# Refining a minibinder against a protein-histidine N-methyltransferase

The target was a protein-histidine N-methyltransferase from Dikarya, possibly a single domain of the full protein.

Target sequence: MLFSFAFSGDDFSDSESACGPVATPPQAPPNKQPQLVALPPKAHRLEDLLLSLANVRLSFDNHHTPGGNLVYRRQLFDIKHQVMTEEGEDANEVHSILIGNSSDEVDVRKNVYEGGFKLWECSYDLVDRLHTLHESGEIQAFRSVLELGCGTALPTCHLLLLLFAAPSHSQQSTFVFSDFNLEVLRLVTLPNILVHYASTLAEDVLNGLMDSEIPLGNDEILLTPALLAKFVSALREKNLELHFISGSWGEEFVQLVSPYSPDLIVTSETIYSPESLPLVLSMLVDLLADKQTYLGLVAAKQYYFGVGGSVKEFLDDLSSKKPSSMAVDATSDNLGQLKREILLLYPSK

The binder was a helical miniprotein of 87 residues.

Starting sequence: SEFRRKIDRMAEMLEEIAEKDPANRARIRAIVQFVRDNKEAIIAEAARYSGEARRRIEHRILIFFVDEASKLANPQAARRLTLEILH

Predicted structure:
Amino acid sequence: MLFSFAFSGDDFSDSESACGPVATPPQAPPNKQPQLVALPPKAHRLEDLLLSLANVRLSFDNHHTPGGNLVYRRQLFDIKHQVMTEEGEDANEVHSILIGNSSDEVDVRKNVYEGGFKLWECSYDLVDRLHTLHESGEIQAFRSVLELGCGTALPTCHLLLLLFAAPSHSQQSTFVFSDFNLEVLRLVTLPNILVHYASTLAEDVLNGLMDSEIPLGNDEILLTPALLAKFVSALREKNLELHFISGSWGEEFVQLVSPYSPDLIVTSETIYSPESLPLVLSMLVDLLADKQTYLGLVAAKQYYFGVGGSVKEFLDDLSSKKPSSMAVDATSDNLGQLKREILLLYPSK
Amino acid sequence: SEFRRKIDRMAEMLEEIAEKDPANRARIRAIVQFVRDNKEAIIAEAARYSGEARRRIEHRILIFFVDEASKLANPQAARRLTLEILH
């Protein structure tokens, strides 16, 4: 049984993804919507977001990327439970945004739809790429990180985990998390950051901060005021700033982000539609092209069945609009059968 | 071999984790028992390949077991397993 499950021929194909059997073609991820309906972009204070999470009990899963890197994700049941507890009617609307338009949550979690492993395969490739840049020292060229359409924000969460676990400081000091929906930032992104942080604490330190009188499973953490204060102290000690921006992409969004001067921009599965593709391209050029040192990482599947958008469409549009000083490469050799790619945008010379 | 040593080290670490976690001890020890019972078959299966293909297969086997055990372990133990076995 183990050998047939763990070691099938599909698992060892150079064109196969890290996932098990290939199901239907990937569908567009939910909650990454460069909309016709504008939502004015807005900055949100970390302190206000943390206050809204005080004394919440998080339940999470852990996963390993194809490169063997550990990431943590808040369980969808846990998000739904918190939303239902906070607001009845508003909970229904927030539930739809966070989980998508599926009517069967169990099937969505198990099979394809809740932003599960199959829908977010590209973000795992960004985790592994950022890990490699960190290990090689190349990450030290950058000071300010922006993740566009961050959702679970696993790539940036992993980078923060490496910074919290290291004894030394890094040149990365500013981290901007952006998503169309504020509730994604509050209920998904920030909880994932907190679990990654908590995982770097010694077990007895974490248990002391959580007030161990409450029996907790290994997949749970309690966000006590003491733990949240420790997190804020850790950010200050490492000279790290976290910023959160909700709302639509466009000129106003760029104006809100520009003061942070991001020189490393990462985004996963944001070029899947004809509407989102030109917005992502425009923001990358507007935010990066005037810098001497920068890197853009765009992770996507070559084709999104039923939605449109593709790596080829992005590259074609980019080459007509980018400055000649911006170089573009694609790396698909490490991404397997599903034709996942990372596009790299960097200065030519 | 290095792969054999990593399998043995993983089983040792999982037993240590199980000893300290009575609530999950039986489930973690089931993983340990499976690994020990199938160790030679696992090593033989990986040995059907050579070069980089063999190294990729060995790494994926280790990822599979560490990932399954990490679902039962606390975050600190999961990180220790990851760093020691997969890194």
């Amino acid at each position: 049984m183990l050998f047939s499950f763990a070691f099938s021929g599909d698992d060892f194909s150079d064109s196969e993804s890290a996932c098990g059997p290939v199901a239907t073609p990937p569908q567009a991820p939910p909650n990454k919507q460069p909309q016709l309906v504008a939502l004015p972009p807005k900055a949100h204070r970390l302190e206000d977001l943390l206050l809204s999470l005080a004394n919440v009990r998080l339940s999470f899963d852990n996963h390993h990327t194809p490169g063997g890197n550990l990431v943590y994700r808040r369980q969808l049941f846990d998000i739904k439970h918190q939303v239902m507890t906070e607001e009845g009617e508003d909970a229904n609307e927030v539930h739809s945004i966070l989980i998508g338009n599926s009517s069967d949550e169990v099937d969505v979690r198990k099979n394809v739809y809740e932003g599960g492993f199959k829908l977010w395969e590209c973000s795992y490739d960004l985790v592994d790429r950022l890990h490699t840049l960190h290990e090689s020292g190349e990450i030290q060229a950058f000071r300010s990180v922006l993740e566009l359409g961050c959702g679970t924000a696993l790539p940036t969460c992993h980078l923060l985990l490496l910074l919290f676990a290291a004894p030394s400081h890094s040149q990365q000091s500013t981290f901007v998390f952006s998503d169309f929906n504020l509730e994604v930032l509050r209920l998904v992104t920030l909880p994932n950051i907190l679990v990654h942080y908590a995982s770097t604490l010694a077990e007895d330190v974490l248990n002391g901060l959580m007030d161990s009188e409450i029996p907790l499973g290994n997949d749970e953490i309690l966000l006590t005021p003491a733990l949240l204060a420790k997190f804020v102290s850790a950010l200050r000690e490492k000279n790290l700033e976290l910023h959160f921006i909700s709302g639509s992409w466009g000129e106003e969004f760029v104006q809100l982000v520009s003061p942070y001067s991001p020189d490393l921009i990462v985004t996963s599965e944001t070029i899947y539609s004809p509407e989102s593709l030109p917005l992502v391209l425009s923001m990358l050029v507007d935010l990066l092209a005037d810098k001497q040192t920068y890197l853009g990482l765009v992770a996507a599947k070559q084709y999104y069945f039923g939605v449109g958008g593709s790596v080829k469409e992005f590259l074609d549009d980019l080459s007509s609009k980018k400055p000649s000083s911006m170089a573009v490469d694609a790396t698909s050799d490490n991404l397997g059968q599903l034709k996942r790619e990372i596009l790299l945008l960097y200065p030519s010379k | 071999s290095e792969f054999r040593r990593k399998i043995d080290r993983m089983a040792e670490m999982l037993e240590e984790i199980a000893e300290k976690d009575p609530a999950n001890r039986a489930r973690i020890r089931a993983i340990v028992q499976f690994v020990r019972d199938n160790k030679e078959a696992i090593i033989a299966e990986a040995a059907r390949y050579s070069g980089e293909a063999r190294r990729r297969i060995e790494h994926r086997i280790l990822i599979f077991f560490v990932d399954e055990a990490s679902k039962l372990a606390n975050p600190q133990a999961a990180r220790r397993l990851t760093l020691e076995i997969l890194h």

The site combined a phenylalanine-rich stretch at the target's N terminus (L2, F3, F7, F12), the strands and connecting loop from F60 to Y72, and a neighbouring surface that included A198, S199, E203 and N218. The binder met it mainly through its second, third and fourth helices.

All structures and binding effects described here came from a prediction model, so they are plausible estimates rather than measurements. Each design was made from, and compared with, the best one so far, called the working design.

## 1. F34Y

With F34Y, in the binder's second helix, the design was more likely to bind, by the model. F34 had rested against target L2, whereas the tyrosine had no lasting contact with the target. The binder shifted position, and its I42 lost contact with target F3. These losses did not explain the gain, although the added hydroxyl may have favored the new placement. The mutation was carried forward.

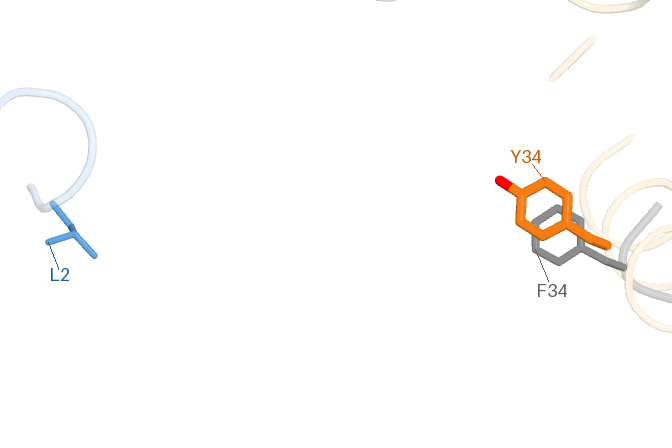
F34Y beside target L2, with the old side chain in gray, the new one in orange and target residues in blue. Throughout, dashed lines are the polar contacts of just the one model drawn; a bond that most other predictions lack is treated as absent in the text.

## 2. K71L

K71L, in the third helix, gave a poorer predicted binder. The lysine had formed a hydrogen bond to the backbone of target N62. Leucine, whose side chain cannot make such a bond, only grazed target N62, R109 and N111, polar neighbours that probably offered it little. A new hydrogen bond from binder R79 to the backbone of target S199 did not compensate, and K71 was retained.

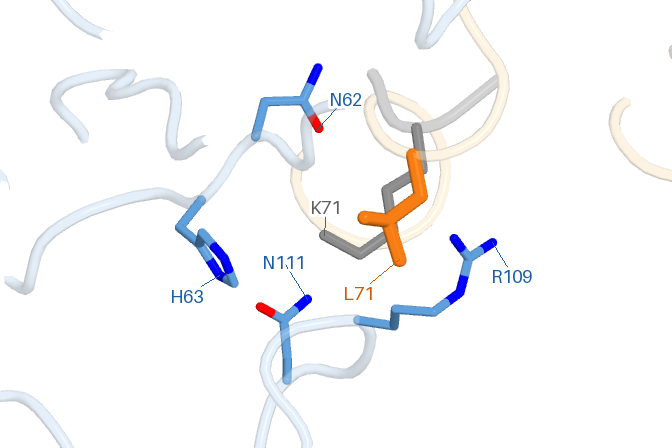
K71L with target N62, H63, R109 and N111.

## 3. P75S

Predicted affinity was far lower after P75S, in the fourth helix. The proline had packed against target F60, Y72 and S199, and its backbone had hydrogen-bonded to Y72. With serine, the model could not place the binder reliably, so no new contacts could be assigned. A small polar side chain was presumably a poor partner for the two aromatic rings. The mutation was discarded.

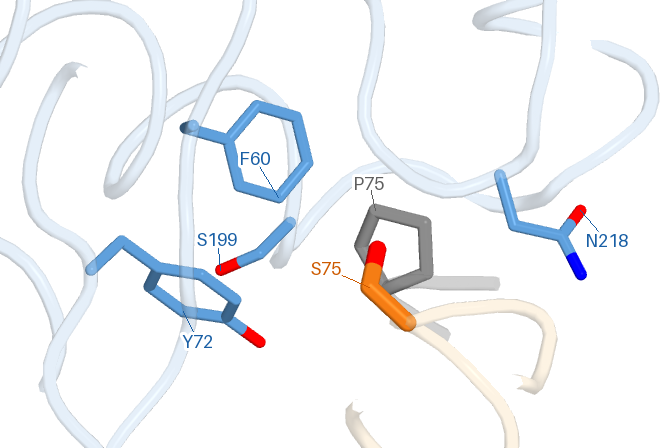
P75S laid onto the earlier design's pose, with target F60, Y72, S199 and N218.

## 4. V66N

V66N, in the third helix, left the design about level by the score. Valine had leaned on target H64, which asparagine hardly reached, and binder D67 also stopped packing against that histidine. Elsewhere, binder H59 gained a hydrogen bond to the backbone of target P66, D67 gained one to target Y113, and binder S70 settled against target N62. Gains and losses may have cancelled. The working design kept its valine.

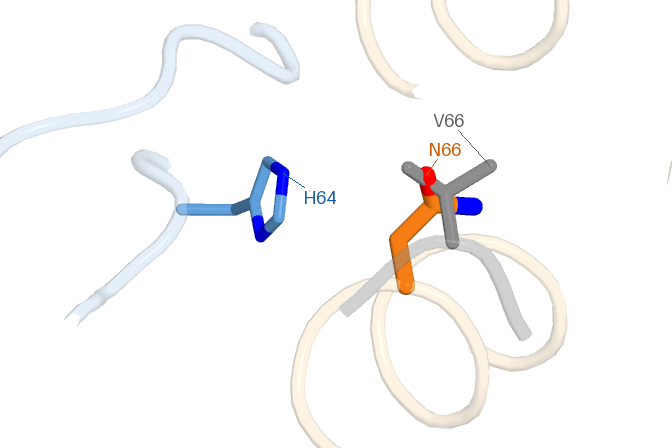
V66N next to target H64.

## 5. V66I

The V66I design was inferior by the score. Despite being larger than valine, isoleucine only brushed target H64, and binder L86 lost its own contact with that residue. Asparagine had also given up the packing at position 66 without a net penalty, so that loss alone was an incomplete explanation. The difference may have been that isoleucine brought no compensating contacts. V66 again stayed.

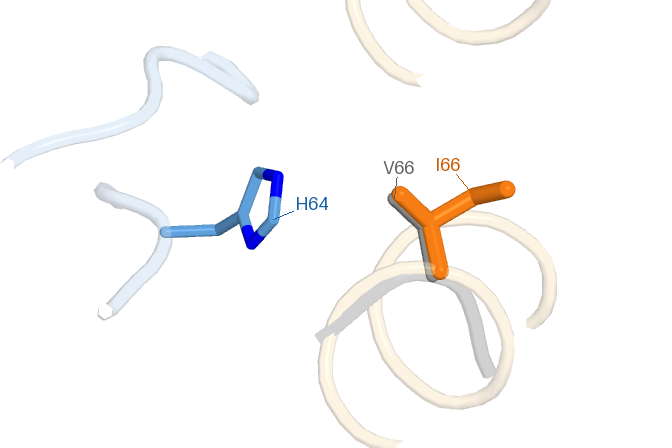
V66I next to target H64.

## 6. P75L

P75L produced a better predicted binder. Leucine preserved the packing against target F60, Y72 and S199 and extended it to A198, although the backbone hydrogen bond to Y72 disappeared. The binder moved, bringing its R60 against target W120 and breaking the hydrogen bond from its Q76 to the backbone of target A198.

Taken with the serine result, this suggested that position 75 needed a nonpolar side chain and that leucine filled the space more fully than proline. The variant became the working design.

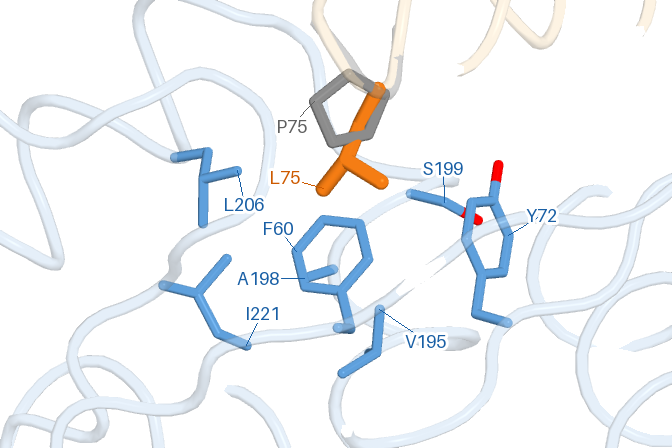
P75L among target F60, Y72, V195, A198, S199, L206 and I221.

## 7. A73M

Predicted affinity was higher with A73M, in the loop between the third and fourth helices. Like alanine, methionine made only glancing contact with target N218, so direct packing did not account for the improvement.

Two hydrogen bonds seen in earlier designs returned, from binder K71 to the backbone of target N62 and from binder Q76 to the backbone of target A198. Meanwhile, binder R60 left target W120 and binder N74 ceased to pack against target N218. Methionine may have helped indirectly by adjusting the loop and its flanking residues. It joined Y34 and L75 in the working design.

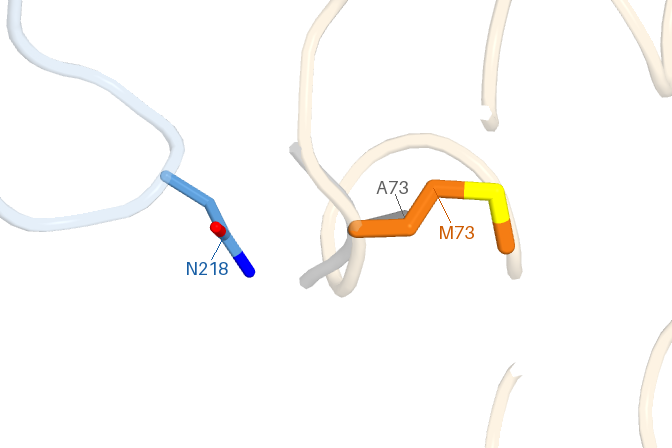
A73M beside target N218.

## 8. N74K

By the model, N74K made the design less likely to bind. This loop asparagine had hydrogen-bonded to target E203, and lysine instead packed against the glutamate and formed a salt bridge with it. The contacts therefore gave no clear reason for the decline. One possibility was that the charge pair did not repay the cost of restraining a long side chain and stripping away its water. N74 was kept.

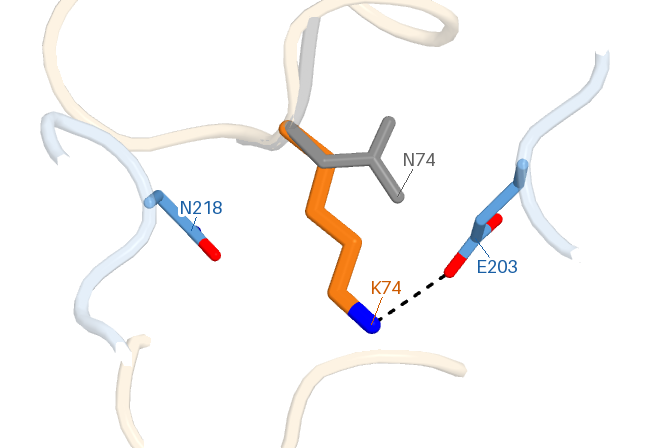
N74K with target E203 and N218.

## 9. S70K

S70K, in the third helix, yielded a far poorer predicted binder. The serine had hydrogen-bonded through its backbone to target N62, while the lysine variant had no dependable docking arrangement. Lysine has the same backbone groups, so the likelier problem was a long, charged side chain where the helix ran close to the target's strand. The serine remained.

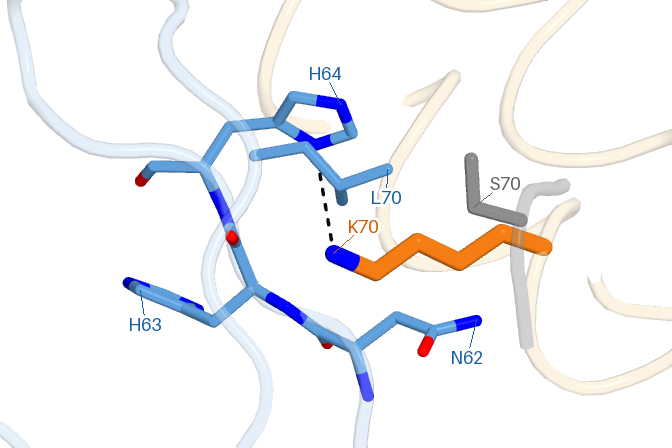
S70K with target N62, H63, H64 and L70.

## 10. E68N

Predicted affinity was essentially unchanged by E68N, also in the third helix. Neither glutamate nor asparagine made a persistent target contact, consistent with a position whose charge mattered little. Binder E45 lost its packing against target F7 without evident cost. The mutation was not adopted.

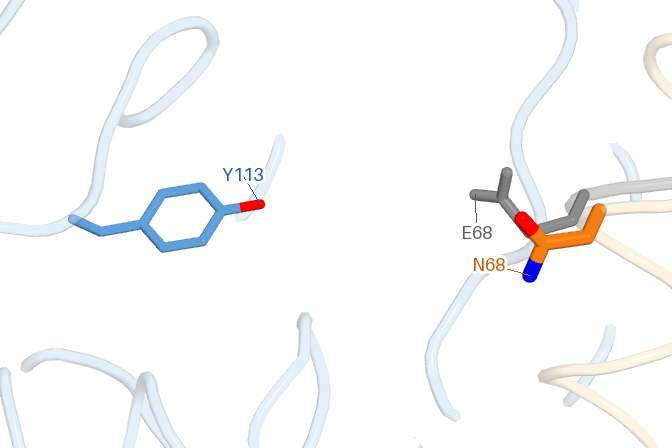
E68N with target Y113.

## 11. R56A

The R56A design was about as likely to bind as the working design, by the model. The arginine, in the third helix, had lain against target L335, while alanine had no stable contact. Packing between binder E45 and target F7, and between binder F64 and target L2, also lapsed. The L335 contact thus appeared dispensable, but with no gain from the change, R56 stayed.

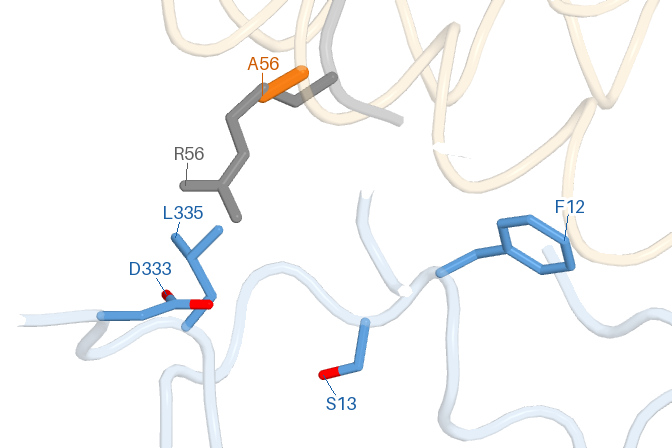
R56A with target F12, S13, D333 and L335.

## 12. A78W

A78W, in the fourth helix, was far inferior by the score. Alanine had lightly touched target N62 and L70. With tryptophan, the model found no convincing position for the binder. The bulky indole ring probably could not fit between helix and strands, so alanine's sparse contacts had not signalled a cavity of that size. A78 was retained.

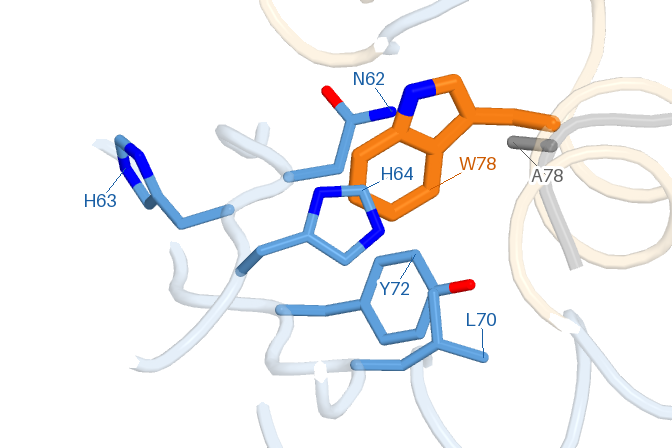
A78W with target N62, H63, H64, L70 and Y72.

## 13. E45G

With E45G, in the second helix, predicted affinity was lower. Glutamate had packed against target F7, and glycine made no regular contact. However, the same packing had vanished in designs 10 and 11 without a penalty. Glycine's tendency to destabilize helices was therefore a plausible additional cause. The working design kept E45.

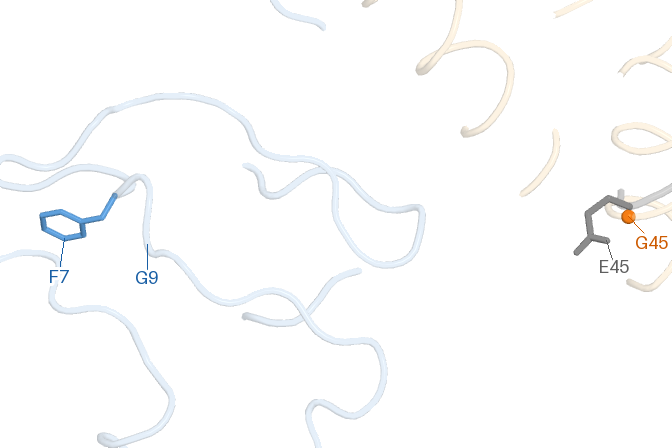
E45G with target F7 and G9.

## 14. D67I

The design carrying D67I, in the third helix, was far less likely to bind, by the model. Aspartate had packed against target H64 and hydrogen-bonded to both its side chain and its backbone. Isoleucine kept only the packing. Binder K71 also lost its bond to the backbone of target N62, while binder R60 gained contact with target F117. Nonpolar contact apparently could not replace this polar network, and the mutation was rejected.

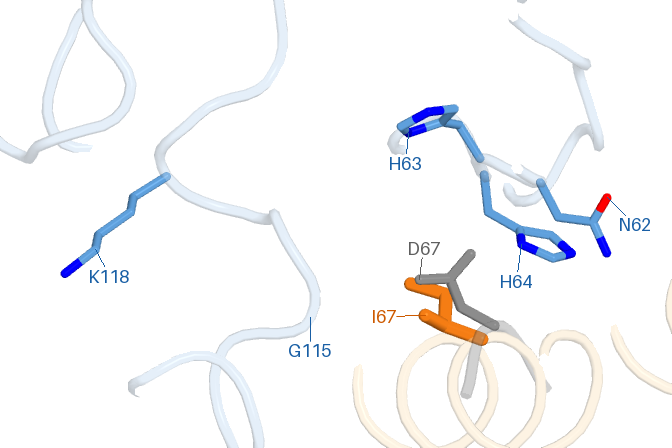
D67I with target N62, H63, H64, G115 and K118.

## What the predictions favored

The best design overall was design 7, which combined F34Y, P75L and A73M. It was a far better predicted binder than the starting design, and its interface was modelled with confidence.

Final sequence: SEFRRKIDRMAEMLEEIAEKDPANRARIRAIVQYVRDNKEAIIAEAARYSGEARRRIEHRILIFFVDEASKLMNLQAARRLTLEILH

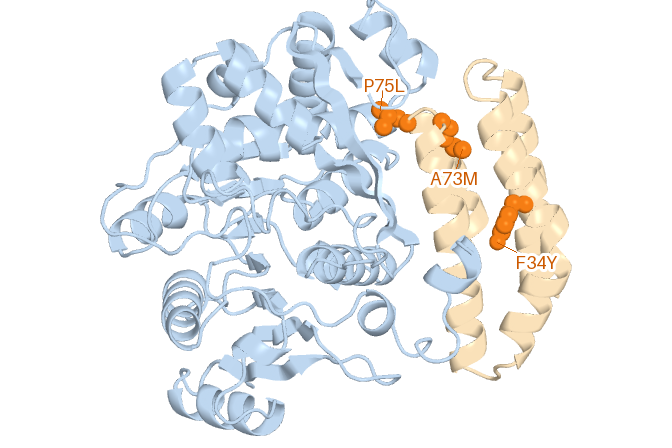
The final complex, with the target in pale blue, the binder in pale orange and side chains differing from the start as orange spheres.

The predictions favored a nonpolar side chain at binder position 75, with leucine the best of those tried against target F60, Y72, A198 and S199. Along the target's N62 to H64 strand, they favored hydrogen bonding by binder D67 and K71, and small residues at binder positions 70 and 78. Asparagine was preferred to lysine opposite target E203, and Y34 and M73 seemed to help indirectly. Binder I42, I57, I61, F64 and F65 covered the target's greasy N-terminal stretch, although none was tested by mutation.

Binder positions 56 and 68 tolerated the changes tried, and position 66 accepted asparagine but fared worse with isoleucine. The predictions argued against glycine at helical position 45 and nonpolar replacements at 67 or 71, and were especially unfavorable to isoleucine at 67, serine at 75 and large side chains at 70 or 78.